The target is the cold shock-like protein CspA from Pseudomonadota: MPSGTVKWFNDAKGFGFIQPDGGGPDAFAHFSAIQAEGFKTLKEGARVEFELAEGAKGVMATNIRPSNDNTTSPPAPSSPAPETGL

The starting design is a minibinder of 92 residues: GPGTPEERRERALMRKVDKVGAPFFEELKAYIRKNAKKLSMRQLYDLLVKYFEKAEREVYKKYPNAKGEIVSGVLGPSALKVYNLATRLKAQ

A model of the two together, with the target as the first chain:
């Protein structure tokens, strides 16, 4: 899974850029692509894991999540509600 | 292209969003071509936010029911293209 470092992110507008570890062009990051509960933001310098999607105008990051937790295979939630699954 | 009616409507909206946003990003690119070496990275980020907001606001005036993911999915790559131009020119 690709990983990288958040170069910059603007909380008010919800977008920024991520520098991939393996080199290559920076990837665009939008708050809607952040996989987190609560306020979706990235902190400059944060380590993240993500997927790359190539578009006509550049590389976009999707499924963005912090790389400093979620090291286990969590049970998939059966709904967005707070039902506990497995 | 081909696809379901919903997919065709979505692609048509993406083209409309791009058309509305393009003049703002062309204006910003023109400014950057004149000023890239004098811009700090902070100033570049502030300009990207400003022009993204201007484009986004105009899109929602024309298409108030547009899904945010579609609008951002079109305007974001346009902003990235400007960012890449600016960083390339600053490095020269």
């Amino acid at each position: 899974m690709p990983s990288g470092t958040v170069k910059w992110f603007n909380d008010a507008k919800g977008f920024g850029f991520i520098q991939p570890d393996g080199g290559g062009p920076d990837a665009f990051a939008h708050f809607s692509a952040i996989q987190a509960e609560g306020f979706k933001t990235l902190k400059e310098g944060a380590r993240v894991e993500f997927e790359l999607a190539e578009g006509a105008k550049g590389v976009m990051a999707t499924n963005i999540r912090p790389s400093n937790d979620n090291t286990t295979s969590p049970p998939a939630p059966s709904s967005p509600a707070p039902e506990t699954g497995l | 292209g081909p696809g379901t009616p919903e997919e065709r409507r979505e692609r048509a909206l993406m083209r409309k969003v791009d058309k509305v946003g393009a003049p703002f990003f062309e204006e910003l690119k023109a400014y950057i071509r004149k000023n890239a070496k004098k811009l700090s990275m902070r100033q570049l980020y502030d300009l990207l936010v400003k022009y993204f907001e201007k484009a986004e606001r105009e899109v929602y005036k024309k298409y108030p029911n547009a899904k945010g993911e579609i609008v951002s999915g079109v305007l974001g790559p346009s902003a990235l293209k400007v960012y890449n131009l600016a960083t390339r020119l600053k490095a020269q």

The site is a face of the target's β-sheet, where Trp8, Phe15, Phe17, Phe28 and His30 form an exposed aromatic patch next to Met60. Around it lie the target's charged Lys7, Lys13, Asp26 and Lys57. The binder lays its second and third helices across this face, while Asp18 on its first helix forms a salt bridge with target Lys57. All structures and binding outcomes here are predicted, and none has been measured. Each trial mutates the current lead, the best binder so far, and is compared with it.

Trial 1 makes the mutation Ser72Asp in the binder's third helix, where serine rests against target His30 and hydrogen-bonds to it. The variant ranks about level with the starting design, which remains the current lead. Aspartate keeps both the contact and the hydrogen bond, suggesting that either small polar side chain can do this job.

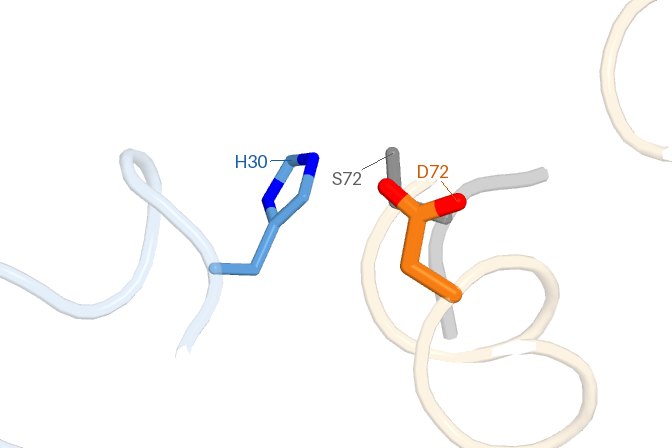
Ser72Asp beside target His30, with the old side chain in gray, the new one in orange and the target in blue. Only one of the repeated predictions is pictured each time, with dashes for its possible hydrogen bonds; the text counts only contacts that most of the models share.

Trial 2 tests Pro77Asp, further along the same helix, replacing a ring that lies against target Lys57 and Met60. It ranks lower and is set aside. The prediction gives no reliable placement for this binder, so there are no new contacts to read. Possibly the short, polar aspartate is a poor substitute for the proline's packing surface.

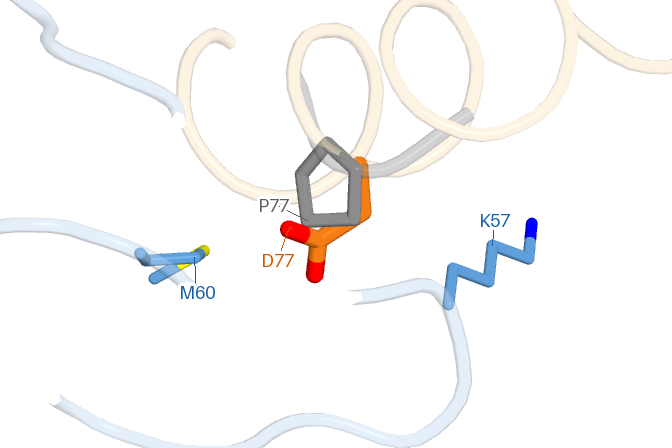
Pro77Asp, laid onto the earlier design's pose, with target Lys57 and Met60.

In trial 3, Gly73Phe puts an aromatic ring at a third-helix position that has no consistent contact with the target. This variant scores far above the starting design and becomes the current lead. Phe73 packs against target His30 and Met60, and a backbone hydrogen bond links it to His30. Elsewhere, binder Ala79 meets target Phe15 and binder Lys81 meets target Lys57, although binder Ser72 stops packing against His30. The ring probably fills space that glycine left empty, and replacing a flexible glycine may also steady the helix.

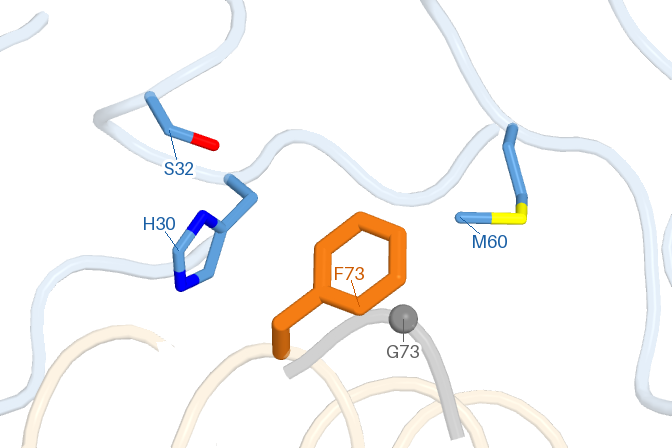
Gly73Phe with target His30, Ser32 and Met60.

Trial 4, Tyr83Phe, removes a hydroxyl from the third helix. The tyrosine hydrogen-bonds to target Lys7 and Asp26 and lies against Phe17 and Asp26. The result ranks far lower than the current lead. Phenylalanine touches target Lys7 and Phe17 but cannot make the hydrogen bonds, and binder Ser72's neighbour on the helix face, Glu69, loses contact with target Ser32. Since the ring is preserved, the hydroxyl's bonds to the charged rim are the likeliest thing missing.

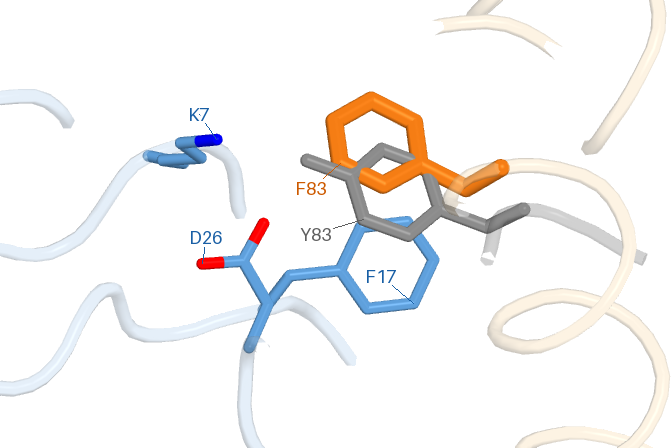
Tyr83Phe with target Lys7, Phe17 and Asp26.

Trial 5 combines Glu56Lys and Glu69Ala. On the binder's second helix, Glu56 forms a salt bridge with target Lys13, while on the third, Glu69 touches target Phe31 and Ser32. The pair scores far below the current lead, and no dependable complex emerges. Lysine facing lysine could turn attraction into repulsion, and alanine offers less packing surface, but the two effects cannot be separated here.

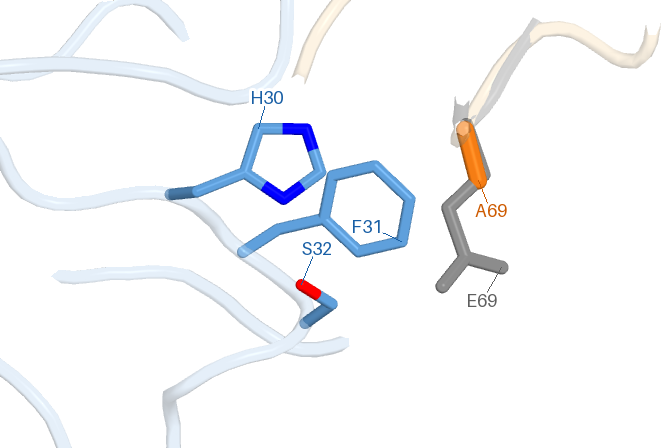
Glu69Ala, laid onto the earlier design's pose, with target His30, Phe31 and Ser32.

Leu80Asn, in trial 6, changes a third-helix residue that sits among target Phe17, Phe28 and Gly58. The variant ranks far lower, and its position on the target is uncertain. A likely reason is that this largely nonpolar hollow repays a short amide poorly for the water it must shed to enter.

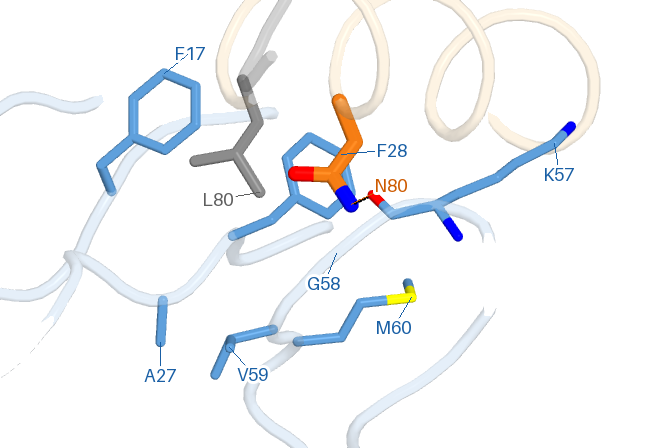
Leu80Asn among target residues including Phe17, Phe28 and Gly58.

Trial 7 introduces arginines into the third helix with Glu69Arg and Tyr83Arg. The glutamate contacts target Phe31 and Ser32, and the tyrosine covers target Phe17 while bonding to Lys7 and Asp26. Together the mutations score far below the current lead, with no trustworthy binding arrangement. Losing the tyrosine could be enough, given trial 4, and positive charge near target Lys7 may add to the cost, but neither arginine is tested alone.

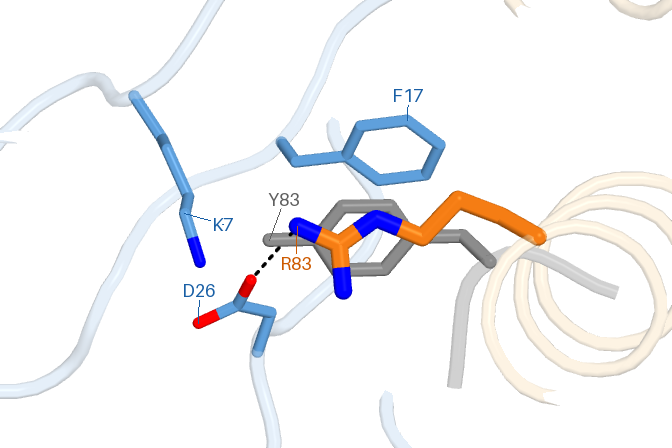
Tyr83Arg with target Lys7, Phe17 and Asp26.

In trial 8, Ser72Thr adds a methyl group to the binder serine that hydrogen-bonds to target His30. The design ranks far lower. Threonine presses against target Phe15 and His30 without making that bond, and binder Glu69 parts from target Ser32. Aspartate kept the bond and was tolerated in the starting design, so threonine's branched shape may be keeping its hydroxyl from pointing where it is needed.

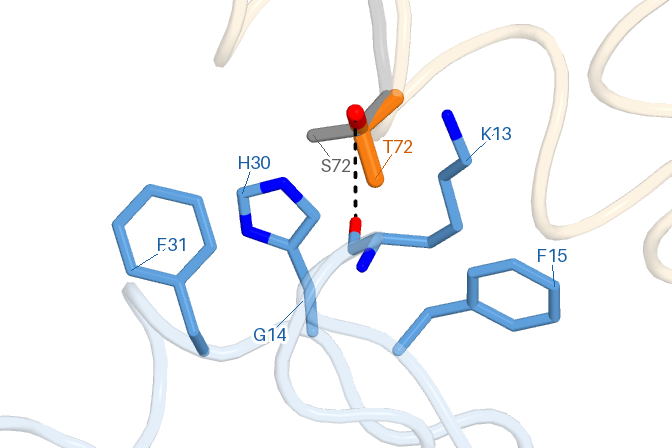
Ser72Thr with target Lys13, Gly14, Phe15, His30 and Phe31.

Trial 9 makes Leu80Tyr, at the binder leucine lying against target Phe17, Phe28 and Gly58. It ranks higher, and Tyr80 joins Phe73 in the current lead. Tyrosine retains the leucine's partners, extends to target Ala27, Lys57 and Val59, and hydrogen-bonds to the target backbone at Asp26 and Val59. Binder Glu69 again loses target Ser32, so that loss need not be costly. Unlike asparagine, tyrosine seems to satisfy both parts of the hollow, with a ring for the nonpolar walls and a polar tip that reaches the backbone.

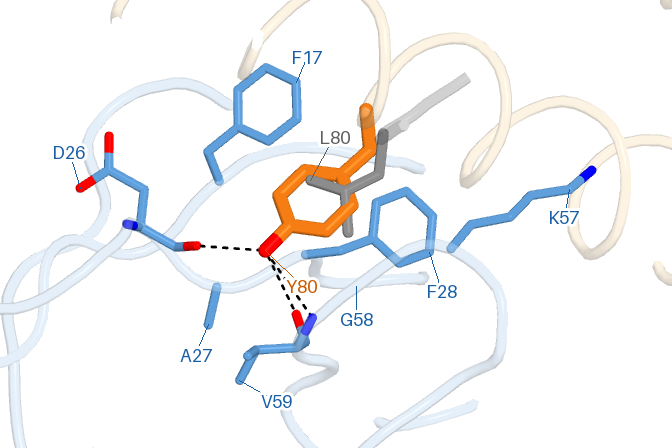
Leu80Tyr among target residues including Phe17, Asp26, Phe28 and Val59.

Trial 10 pairs Tyr45Met with Asp46Gln on the second helix. The tyrosine lies against target Trp8 and Phe17, whereas the aspartate has no regular partner on the target. This variant scores far below the current lead. Met45 touches the same rings and Gln46 finds no lasting contact, so the partners alone do not explain the drop. A flexible methionine may cover the rings less well than a flat tyrosine, though a contribution from Gln46 cannot be excluded.

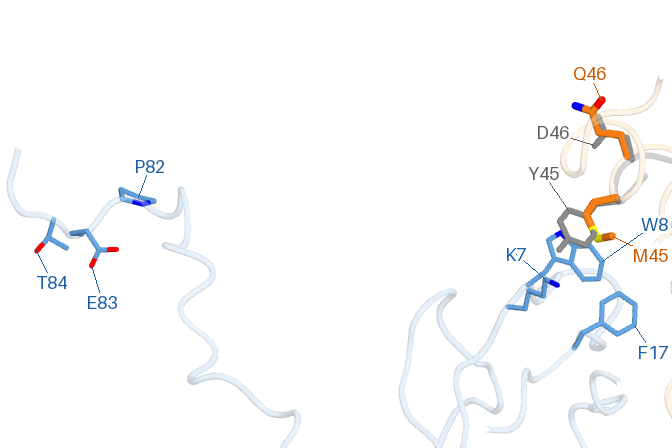
Tyr45Met and Asp46Gln with target residues including Lys7, Trp8 and Phe17.

Trial 11 applies Leu48Tyr to a second-helix leucine that contacts target Phe17. It ranks far lower, and the binder can no longer be placed with confidence. The larger, hydroxyl-bearing ring may simply not fit. The same substitution helped at binder position 80, a reminder that a mutation's value depends on the space and partners around it.

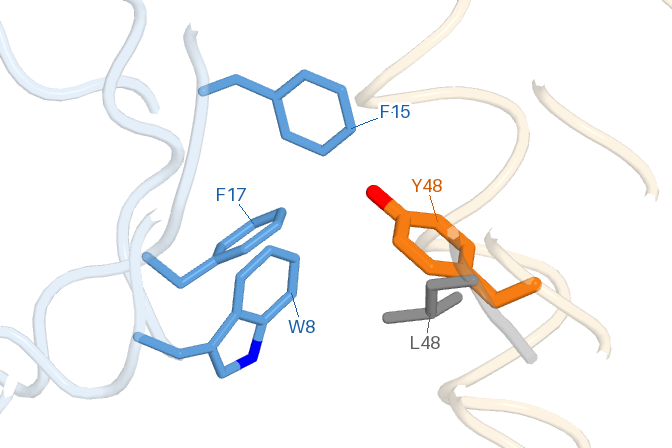
Leu48Tyr with target Trp8, Phe15 and Phe17.

Trial 12 exchanges aromatic rings through Tyr45Phe and Tyr80His. Binder Tyr45 rests on target Trp8 and Phe17, while binder Tyr80 fills the hollow by target Phe17 and Phe28 and bonds to the backbone there. The combination scores far below the current lead. Phe45 spreads onto more of the target, including Asn10 and Phe15. His80 keeps the backbone bonds but loses its packing with target Lys57, Gly58 and Val59. Binder Tyr83 gains target Trp8 as binder Val49 loses it, and the binder also gives up Phe73's backbone bond to His30 and Ala79's contact with Phe15. An underfilled hollow or a shifted interface could be responsible, and neither mutation can be singled out.

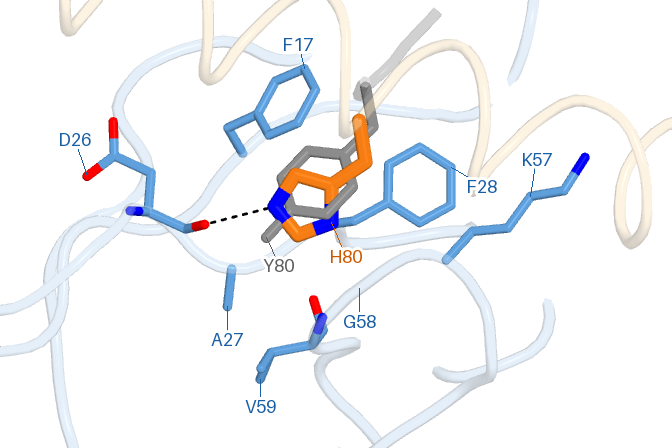
Tyr80His among target residues including Phe17, Asp26, Phe28 and Val59.

In trial 13, Ser72Thr accompanies Tyr80Val, altering the serine bonded to target His30 and the tyrosine bonded to the backbone of target Asp26 and Val59. The design ranks far lower and yields no reliable complex. Threonine was already unfavorable alone, so valine's share is unknown, although it has neither the reach nor the hydroxyl of tyrosine.

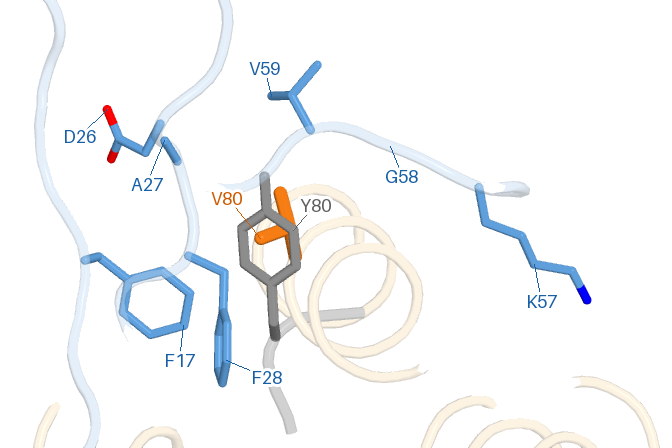
Tyr80Val among target residues including Phe17, Asp26, Phe28 and Val59.

Trial 14, Arg42Asn, changes a second-helix residue with no persistent target contact. The ranking is essentially unchanged, and the current lead keeps its arginine. Asparagine also stays clear of any lasting contact, which fits a position contributing little to the interface.

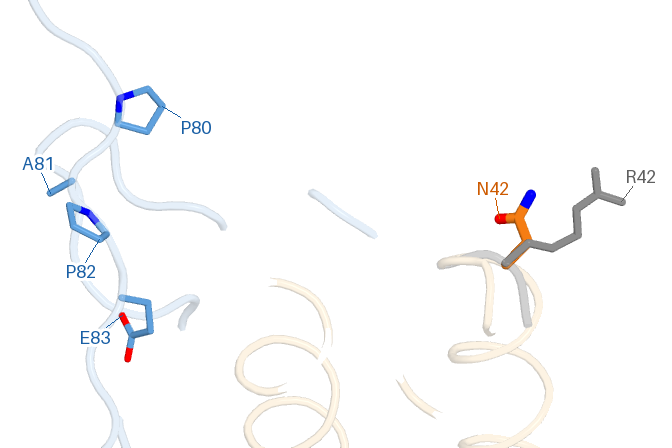
Arg42Asn with target Pro80, Ala81, Pro82 and Glu83.

Trial 15 makes Gly76Phe in the third helix, where glycine only grazes target Phe15 and Phe28. The variant scores far below the current lead. The new ring meets target Phe28 and His30, and binder Val49 gains target Asn10. However, binder Tyr45 leaves target Phe17, binder Glu69 leaves target Phe31, and binder Ser72 loses its bond to His30. Whereas position 73 had room for a ring, this glycine probably lets the helix lie close to the sheet, and bulk displaces it.

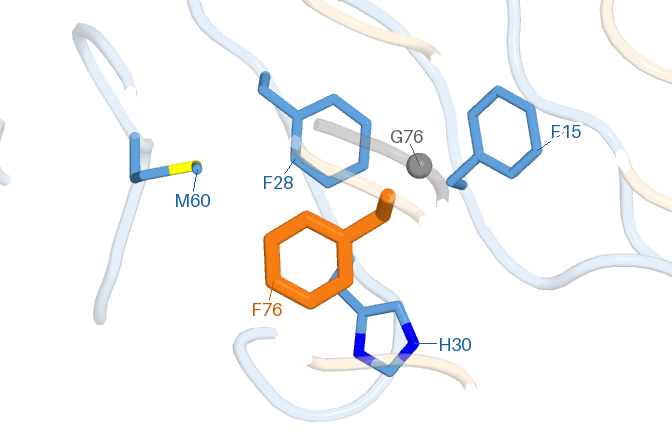
Gly76Phe with target Phe15, Phe28, His30 and Met60.

Phe52Asp, in trial 16, replaces a second-helix ring that leans on target Lys13 and Phe15. It ranks about the same and is not carried forward. Aspartate gives up Phe15 but forms a salt bridge with Lys13. Binder Glu53 loses its own bridge to that lysine, while binder Val49 comes into contact with it. These gains and losses may roughly cancel at a position bordering both aromatic and charged surface.

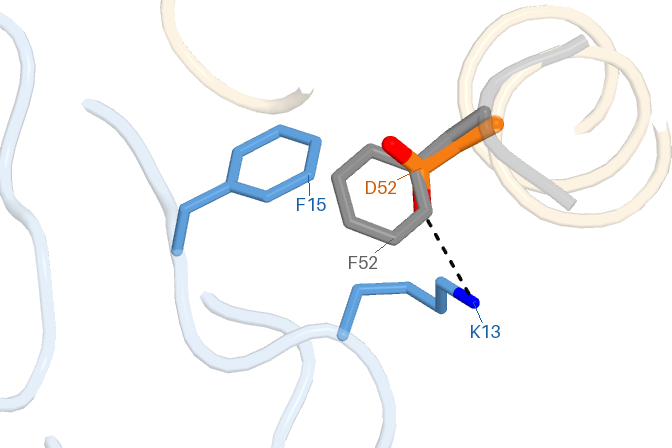
Phe52Asp with target Lys13 and Phe15.

Trial 17 combines Pro77Glu and Lys81Glu on the third helix. In the current lead, the proline touches target Phe28, Lys57 and Met60, and the lysine lies against target Lys57. The pair ranks higher and is carried forward. Glu77 keeps Phe28 and Lys57 and hydrogen-bonds to the backbone of target Ala56, while Glu81 forms a salt bridge with Lys57. Binder Ser78 loses its hydrogen bond to that lysine, but binder Glu69 regains target Ser32, binder Ser72 bonds to the backbone of target Lys13, and binder Phe73 reaches target Phe28. Better charge pairing around Lys57 is a plausible reason, though the credit cannot be divided. Glutamate's extra length may explain the contrast with Pro77Asp, but the surrounding binder has also changed since then.

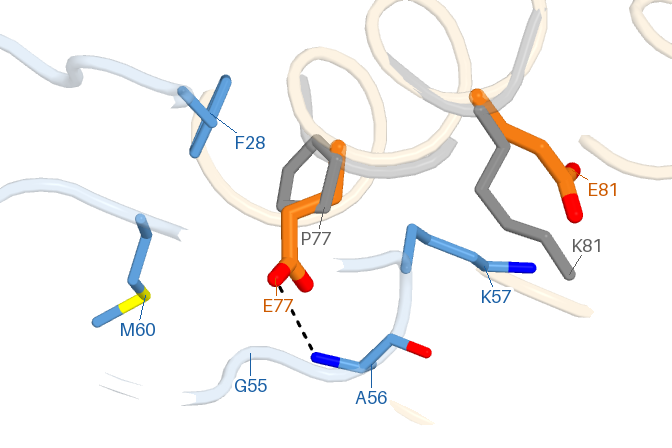
Pro77Glu and Lys81Glu with target Phe28, Gly55, Ala56, Lys57 and Met60.

The best design overall carries Gly73Phe, Pro77Glu, Leu80Tyr and Lys81Glu, all in the third helix. It ranks far higher than the starting design, and its interface is predicted with confidence.

Its sequence is: GPGTPEERRERALMRKVDKVGAPFFEELKAYIRKNAKKLSMRQLYDLLVKYFEKAEREVYKKYPNAKGEIVSFVLGESAYEVYNLATRLKAQ

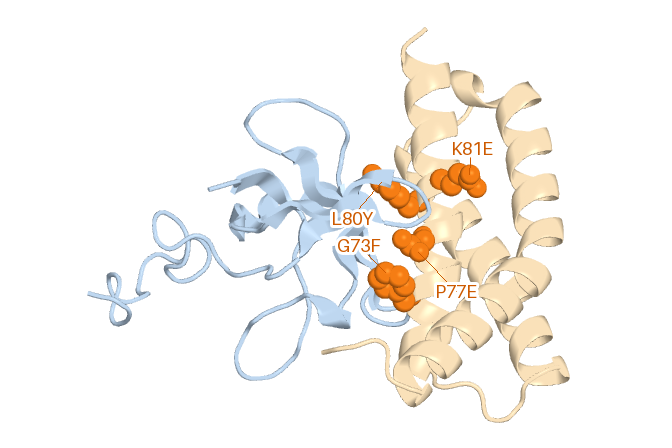
The whole final complex, with the target in pale blue, the binder in pale orange and the side chains that differ from the start as orange spheres.

The predictions favor a binder that covers CspA's aromatic face and makes polar bonds along its edge. The clearest preferences lie on the binder's third helix: phenylalanine at 73 against target His30 and Met60, tyrosine at 80 reaching past target Phe17 and Phe28 to the backbone, and tyrosine at 83 offering its hydroxyl to target Lys7 and Asp26. Binder position 72 suits a small polar residue that can bond to target His30, and position 76 suits glycine. On the second helix, Leu48 and probably Tyr45 are worth keeping against target Phe17, while positions 42 and 52 tolerate the changes tried. Acidic residues facing target Lys13 and Lys57 also appear favored, although that evidence comes from paired mutations.

The same predictions argue against large rings at binder positions 48 and 76, threonine at 72, aspartate at 77, a short polar side chain at 80 and loss of the hydroxyl at 83. Added bulk appears to improve predicted binding only where the target has room for it and the neighbouring hydrogen bonds survive.